Engineer: The target is the molybdopterin synthase catalytic subunit from Candidatus Methylacidithermus pantelleriae.

Target sequence: MGRILTQRDGPMEISVRLTSHPLESWELSFPLDGSSGVVLVFYGVVRREEQNHWIEALHYEAYETMAKEELFRICQELGKRYPCQRVEVVHRVGKVPVGEASLGIRVFARHRSEALGLLTELVDRLKERVPIWKAPCTINNS

Starting minibinder: NEEEKLEGLIEELEEELDELEEEFDEEQKKLFDELKKVVKKVKKGDYKTLKEMKDGIFAEDYIQKLIKNFNEEQRKLVVKVQKAAHLAALKQ

Modelled complex:
Amino acid sequence: MGRILTQRDGPMEISVRLTSHPLESWELSFPLDGSSGVVLVFYGVVRREEQNHWIEALHYEAYETMAKEELFRICQELGKRYPCQRVEVVHRVGKVPVGEASLGIRVFARHRSEALGLLTELVDRLKERVPIWKAPCTINNS
Amino acid sequence: NEEEKLEGLIEELEEELDELEEEFDEEQKKLFDELKKVVKKVKKGDYKTLKEMKDGIFAEDYIQKLIKNFNEEQRKLVVKVQKAAHLAALKQ
């Protein structure tokens, strides 16, 4: 009896960025080679109501190098538990108007269970461990 | 409200500082003692802007050298202190 053993993938690929520019470009055209069965895209979007107040924007500040390093560590830890193929994380800094995304996460995986598990824990750990914080602001202030 | 949120965070930080104190080696204790001082300043409302926090103990190149050997819990403690200072600065 001979079964072809499934090859073990290498370490999950990780991309982490902070940017002052709007999040864009995650179009439907993926670089698919047939190995991924799931692509998840998550956006954290700035809502008009924050803690019972109407706002125009959120201003995000970060300890950028520390934030990127901690995000990378979180992704490495989660990649050991959830066998995903690639995770991309982009967090915006500076002023983010209502209706725009401040956080984007894209996950590539074979099956949905590991992708959803990784995404859920990643968002939770980002909020817990990563030195990025926000405050309401007006669109006219810089 | 934001003041109650900050007070709760300060209490949590004081407990965590007490619990983690034995886990710091002698080189790490210098930063640990500075974190305690920041918590005291936050409690008194001494921080006014995020710039003052970032130019002080949390200057990135300085803090990164000191936390290189920190484990996850120790790094979380540093981030919690940073958040408390940020919340205190917003009250100013």

Analyst: Every structure and binding outcome here is computed rather than measured.

Engineer: What does Q82M, in the binder's fifth helix, do?

Analyst: It ranks higher and becomes the working design. Gln82 rests against target Tyr63, while methionine reaches both Tyr63 and Trp133. A flexible, nonpolar side chain probably suits these aromatic rings. Hydrogen bonds also appear from the binder's Phe58 backbone to target Tyr63 and from binder Gln64 to target Glu69.

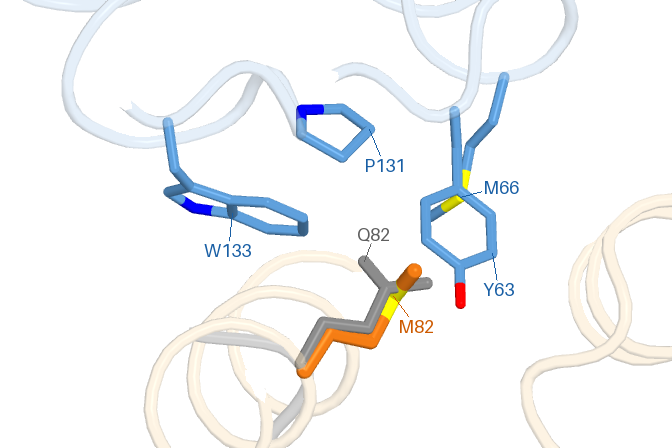
Q82M, with the old side chain gray, the new one orange, and target Tyr63, Met66, Pro131 and Trp133 blue. Each close-up shows one of several predicted models, with close polar atoms joined by dashes; a bond that most other predictions lack is treated as absent in the text.

Engineer: And F58Y, in the loop between the third and fourth helices?

Analyst: That mutant ranks far lower, so Phe58 stays. The phenylalanine lies against target Tyr63 besides making its backbone hydrogen bond. Tyrosine adds only a hydroxyl, yet the binder can no longer be placed reliably, leaving no new contacts to interpret.

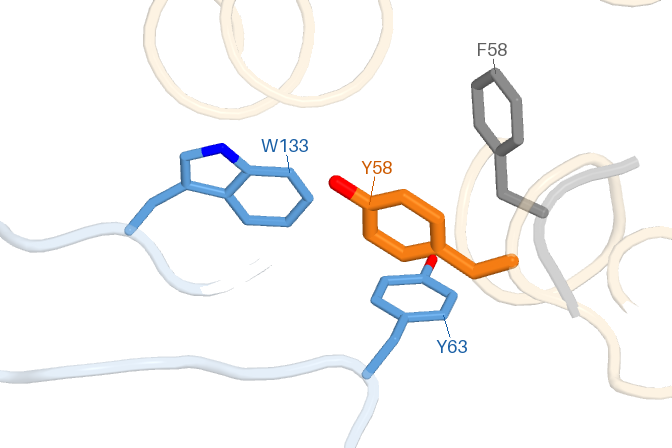
F58Y overlaid on the earlier pose, near target Tyr63 and Trp133.

Engineer: What about F58Y+D61L, which also alters the fourth helix?

Analyst: The pair ranks far lower too and is dropped. Binder Asp61 has no consistent target partner, and replacing its charge with leucine does not restore a dependable pose alongside Tyr58.

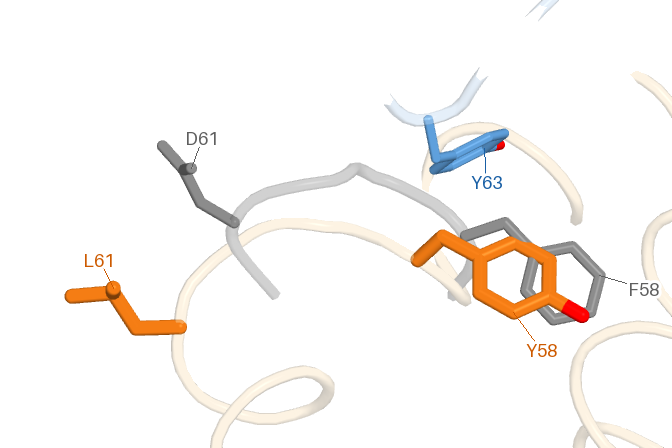
F58Y+D61L superimposed on the earlier pose, beside target Tyr63.

Engineer: How does H86Y+L90I fare in the fifth helix?

Analyst: It ranks higher, and both changes are kept. His86 touches target Trp133, whereas the larger tyrosine spans Trp133 and Glu61. Ile90 only grazes target Ala135, which Leu90 sits against. Binder Met53 gains contact with Trp133, while binder Ile63, Ile67 and Val79 lose their packing with target Tyr63, Met66 and Arg129, respectively. Tyrosine's reach may help, but neither change is tested alone.

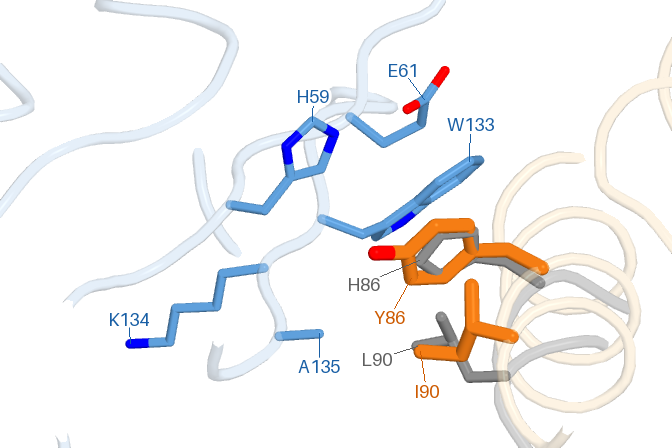
H86Y+L90I with target His59, Glu61, Trp133, Lys134 and Ala135.

Engineer: Suppose a second-helix change accompanies the loop change, as V38I+F58Y.

Analyst: This ranks far below the working design, and neither is adopted. Position 38 makes no lasting target contact with either side chain. Tyr58 loses the backbone hydrogen bond to target Tyr63, the binder shifts, and its Met53 leaves target Trp133. F58Y is the likelier cause, given its effect alone.

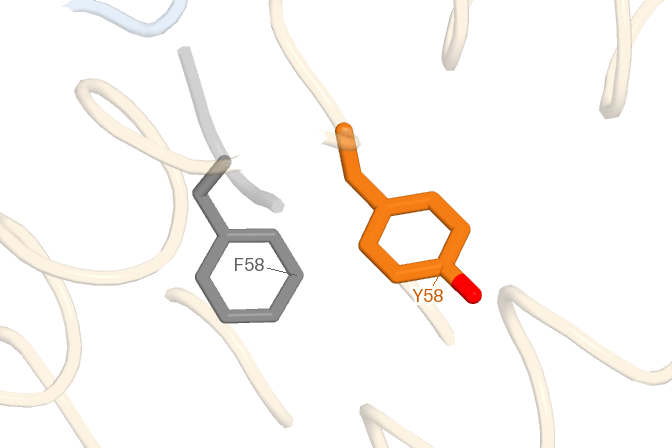
F58Y, with the old binder overlaid on the new pose.

Engineer: What happens with I63A, in the binder's fourth helix?

Analyst: It ranks much lower, so isoleucine remains. Ile63 only brushes target Met66, while Ala63 touches target Tyr63 and Thr65 and hydrogen-bonds to that tyrosine through its own backbone. Binder Phe58 also regains packing there. However, binder Met53 loses target Tyr63 and Trp133, and binder Glu60 loses its bond to the target's Met66 backbone. Isoleucine's bulk may hold these other residues in position.

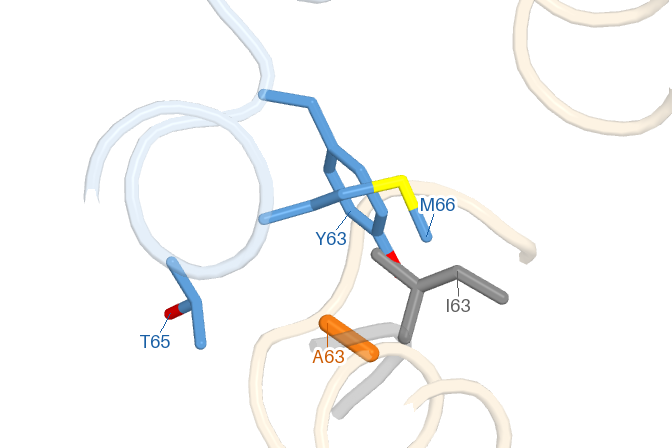
I63A near target Tyr63, Thr65 and Met66, with the old binder laid over the new pose.

Engineer: And K54R+K83R, in the third and fifth helices?

Analyst: Together they rank higher and join the working design. Arg54 keeps lysine's salt bridge to target Glu61 and its contact with Tyr63, adding a hydrogen bond to the target's Ala62 backbone. Position 83 leans on target Trp133 before and after.

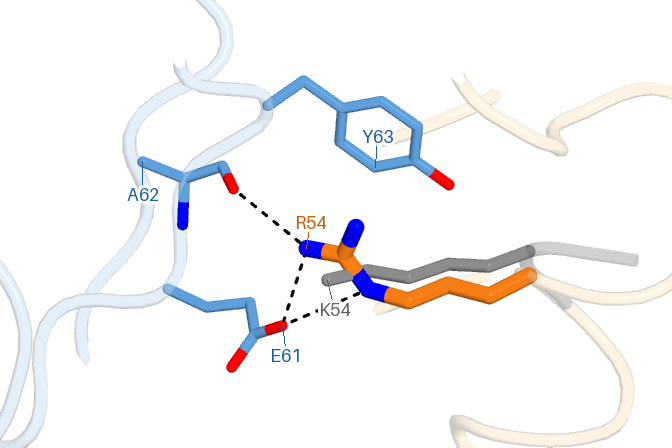
K54R with target Glu61, Ala62 and Tyr63.

Engineer: Where does F58H+R75E, in the loop and fifth helix, rank?

Analyst: Far lower, and both changes are discarded. Binder Arg75 forms a salt bridge with target Glu70, though it lies near the positive Arg73 and Arg129. Glutamate might suit those arginines but would probably repel Glu70. Histidine puts a smaller, more polar ring where the binder's backbone bonds to target Tyr63. No trustworthy pose emerges, and neither change can be singled out.

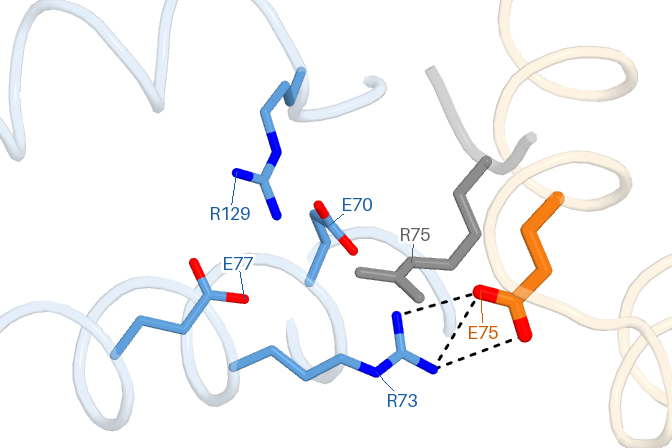
R75E with target Glu70, Arg73, Glu77 and Arg129.

Engineer: What if R83K puts the original lysine back?

Analyst: The ranking is about the same, and Arg83 is retained. Either long, positive side chain lies against target Trp133, and binder Glu60 picks up a contact with target Met66. This suggests the gain from K54R+K83R comes from position 54.

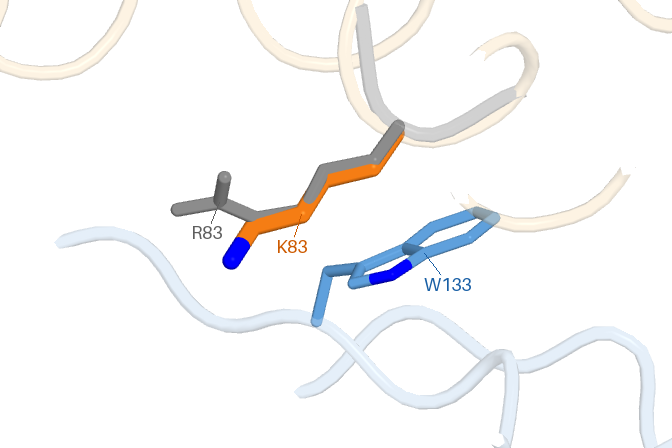
R83K beside target Trp133.

Engineer: And the other reversal, R54K?

Analyst: That one ranks lower, so Arg54 stays. Lysine still pairs with target Glu61 and touches Tyr63, but the bond to the Ala62 backbone disappears. Arginine's branched tip offers hydrogen-bond donors over a wider span, which probably lets it serve the acid and the backbone at once.

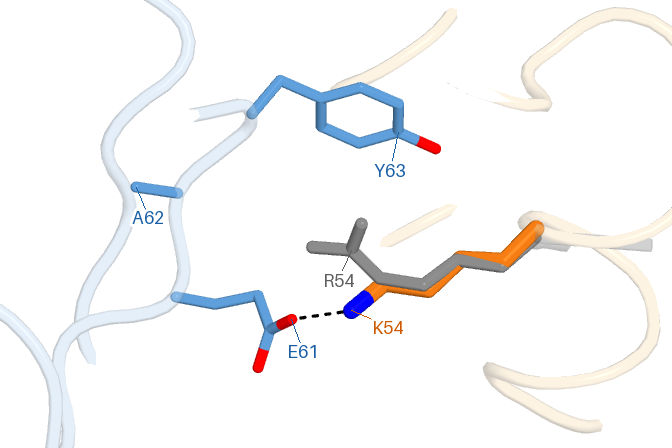
R54K alongside target Glu61, Ala62 and Tyr63.

Engineer: How about V79T, in the fifth helix?

Analyst: Threonine ranks far lower and is not kept. Val79 sits against target Pro131. Thr79 instead contacts target Arg129 and hydrogen-bonds to its backbone. Since the two side chains are similar in size, the likely lesson is that a new polar bond cannot replace the nonpolar fit against proline.

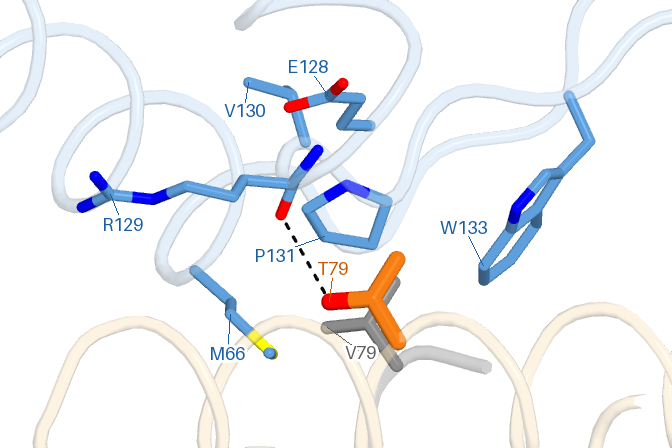
V79T among target residues including Arg129, Val130 and Pro131.

Engineer: What does K40L, in the second helix, do?

Analyst: It ranks about level, and the working design keeps Lys40. Neither residue steadily engages the target. Binder Glu60 gains a contact with target Met66, without evident benefit.

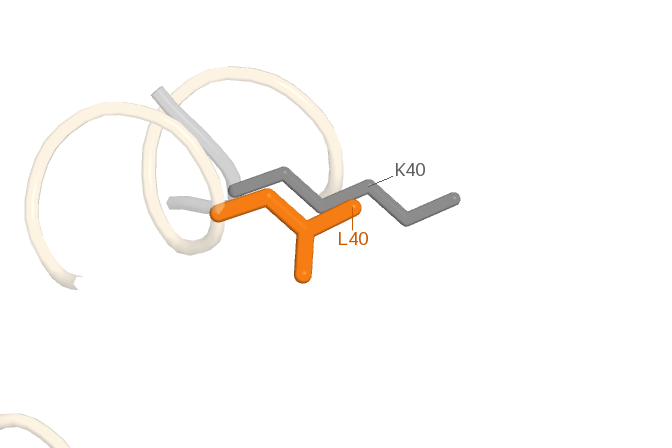
K40L, with no target residue close enough to show.

Engineer: What comes of M82Y, back in the fifth helix?

Analyst: A far lower ranking, which leaves methionine in place. Met82 by now touches target Tyr63, Met66 and Trp133, and tyrosine keeps only the aromatic partners. The binder shifts and makes some new contacts, but its Met53 loses both target rings and its Arg54 loses the bond to target Ala62. A rigid ring may fit poorly where methionine can bend.

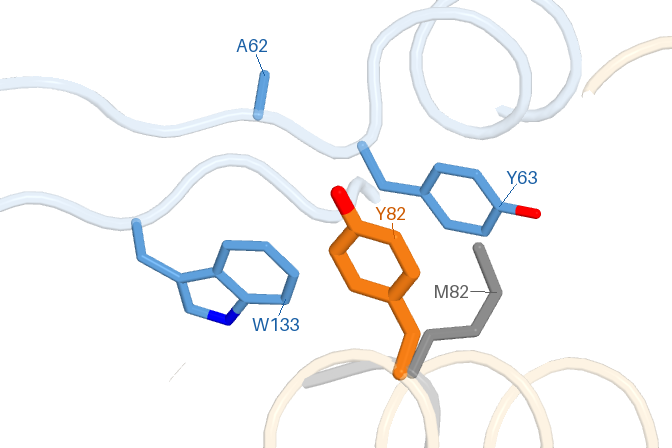
M82Y near target Ala62, Tyr63 and Trp133, with the old binder superimposed on the new pose.

Engineer: And E60Q+Y86W, in the fourth and fifth helices?

Analyst: This mutant ranks much lower and is set aside. Binder Glu60 hydrogen-bonds to the backbone of target Glu64, Thr65 and Met66, whereas Gln60 bonds only to Thr65. A negative charge probably suits the exposed amides at the start of that target helix. Trp86 keeps target Trp133 but trades Glu61 for Lys134 and Ala135. Despite some new packing elsewhere, binder Met53 loses both target rings and Phe58 loses its backbone bond. Either change could be responsible.

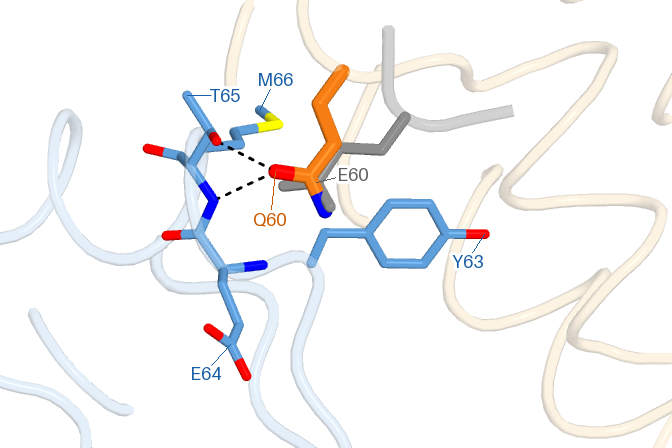
E60Q with target Tyr63, Glu64, Thr65 and Met66.

Engineer: How does the combination K40L+R83K do?

Analyst: It ranks about the same, as each change does alone, so the working design stands. Position 40 still has no regular target partner, and Lys83 rests on target Trp133 as arginine does.

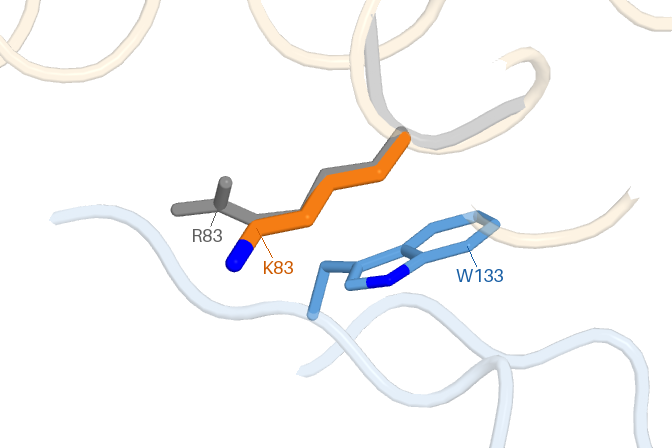
R83K, from K40L+R83K, next to target Trp133.

Engineer: What about F58Y+R83K?

Analyst: The pair ranks far lower and is not adopted. The pose is too uncertain to show what becomes of the contacts with target Tyr63 and Trp133. Since R83K alone makes little difference, F58Y is the probable cause.

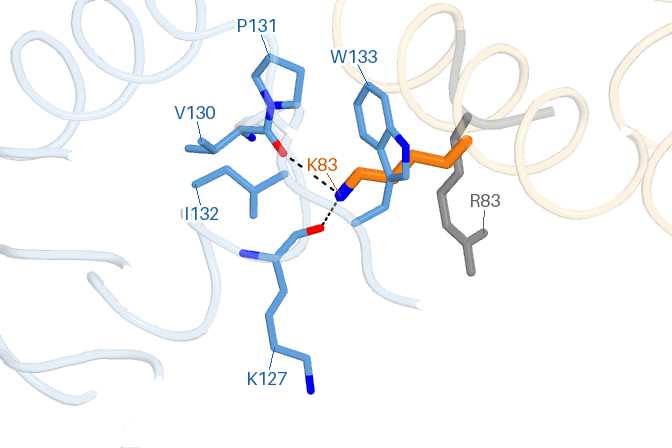
R83K, from F58Y+R83K, with target Lys127, Val130, Pro131, Ile132 and Trp133.

Engineer: Which design is best overall?

Analyst: The one carrying K54R+Q82M+K83R+H86Y+L90I. It ranks far higher than the start, and its interface is predicted with confidence.

Final sequence: NEEEKLEGLIEELEEELDELEEEFDEEQKKLFDELKKVVKKVKKGDYKTLKEMRDGIFAEDYIQKLIKNFNEEQRKLVVKVMRAAYLAAIKQ

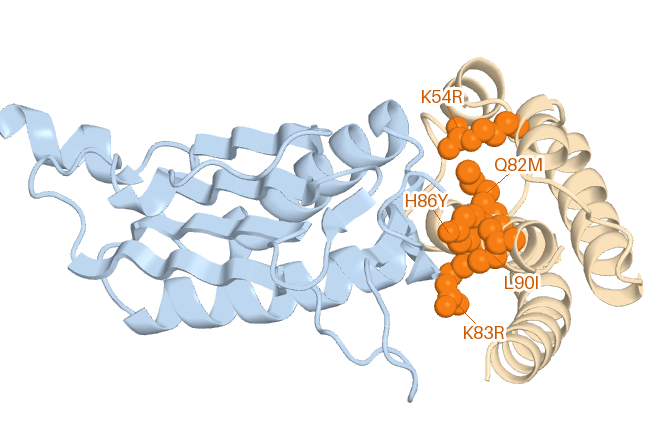
The final complex, with the target pale blue, the binder pale orange, and side chains that differ from the start as orange spheres.

Engineer: So what does this target want from a binder?

Analyst: The predictions favor covering target Tyr63 and Trp133 with flexible, nonpolar side chains, here binder Met53 and Met82, with Val79 against target Pro131. Around that patch, they favor arginine at binder position 54, reaching both target Glu61 and the Ala62 backbone. Binder Glu60 caps a target helix, Arg75 pairs with target Glu70, and Tyr86 spans target Glu61 and Trp133, though none of these three is tested alone. Binder position 83 accepts lysine or arginine, and position 40 lysine or leucine.

They disfavor tyrosine at binder position 82, polar threonine at 79 and small alanine at 63. They also favor keeping Phe58, since every mutant replacing it ranks far lower, although the contacts do not explain why.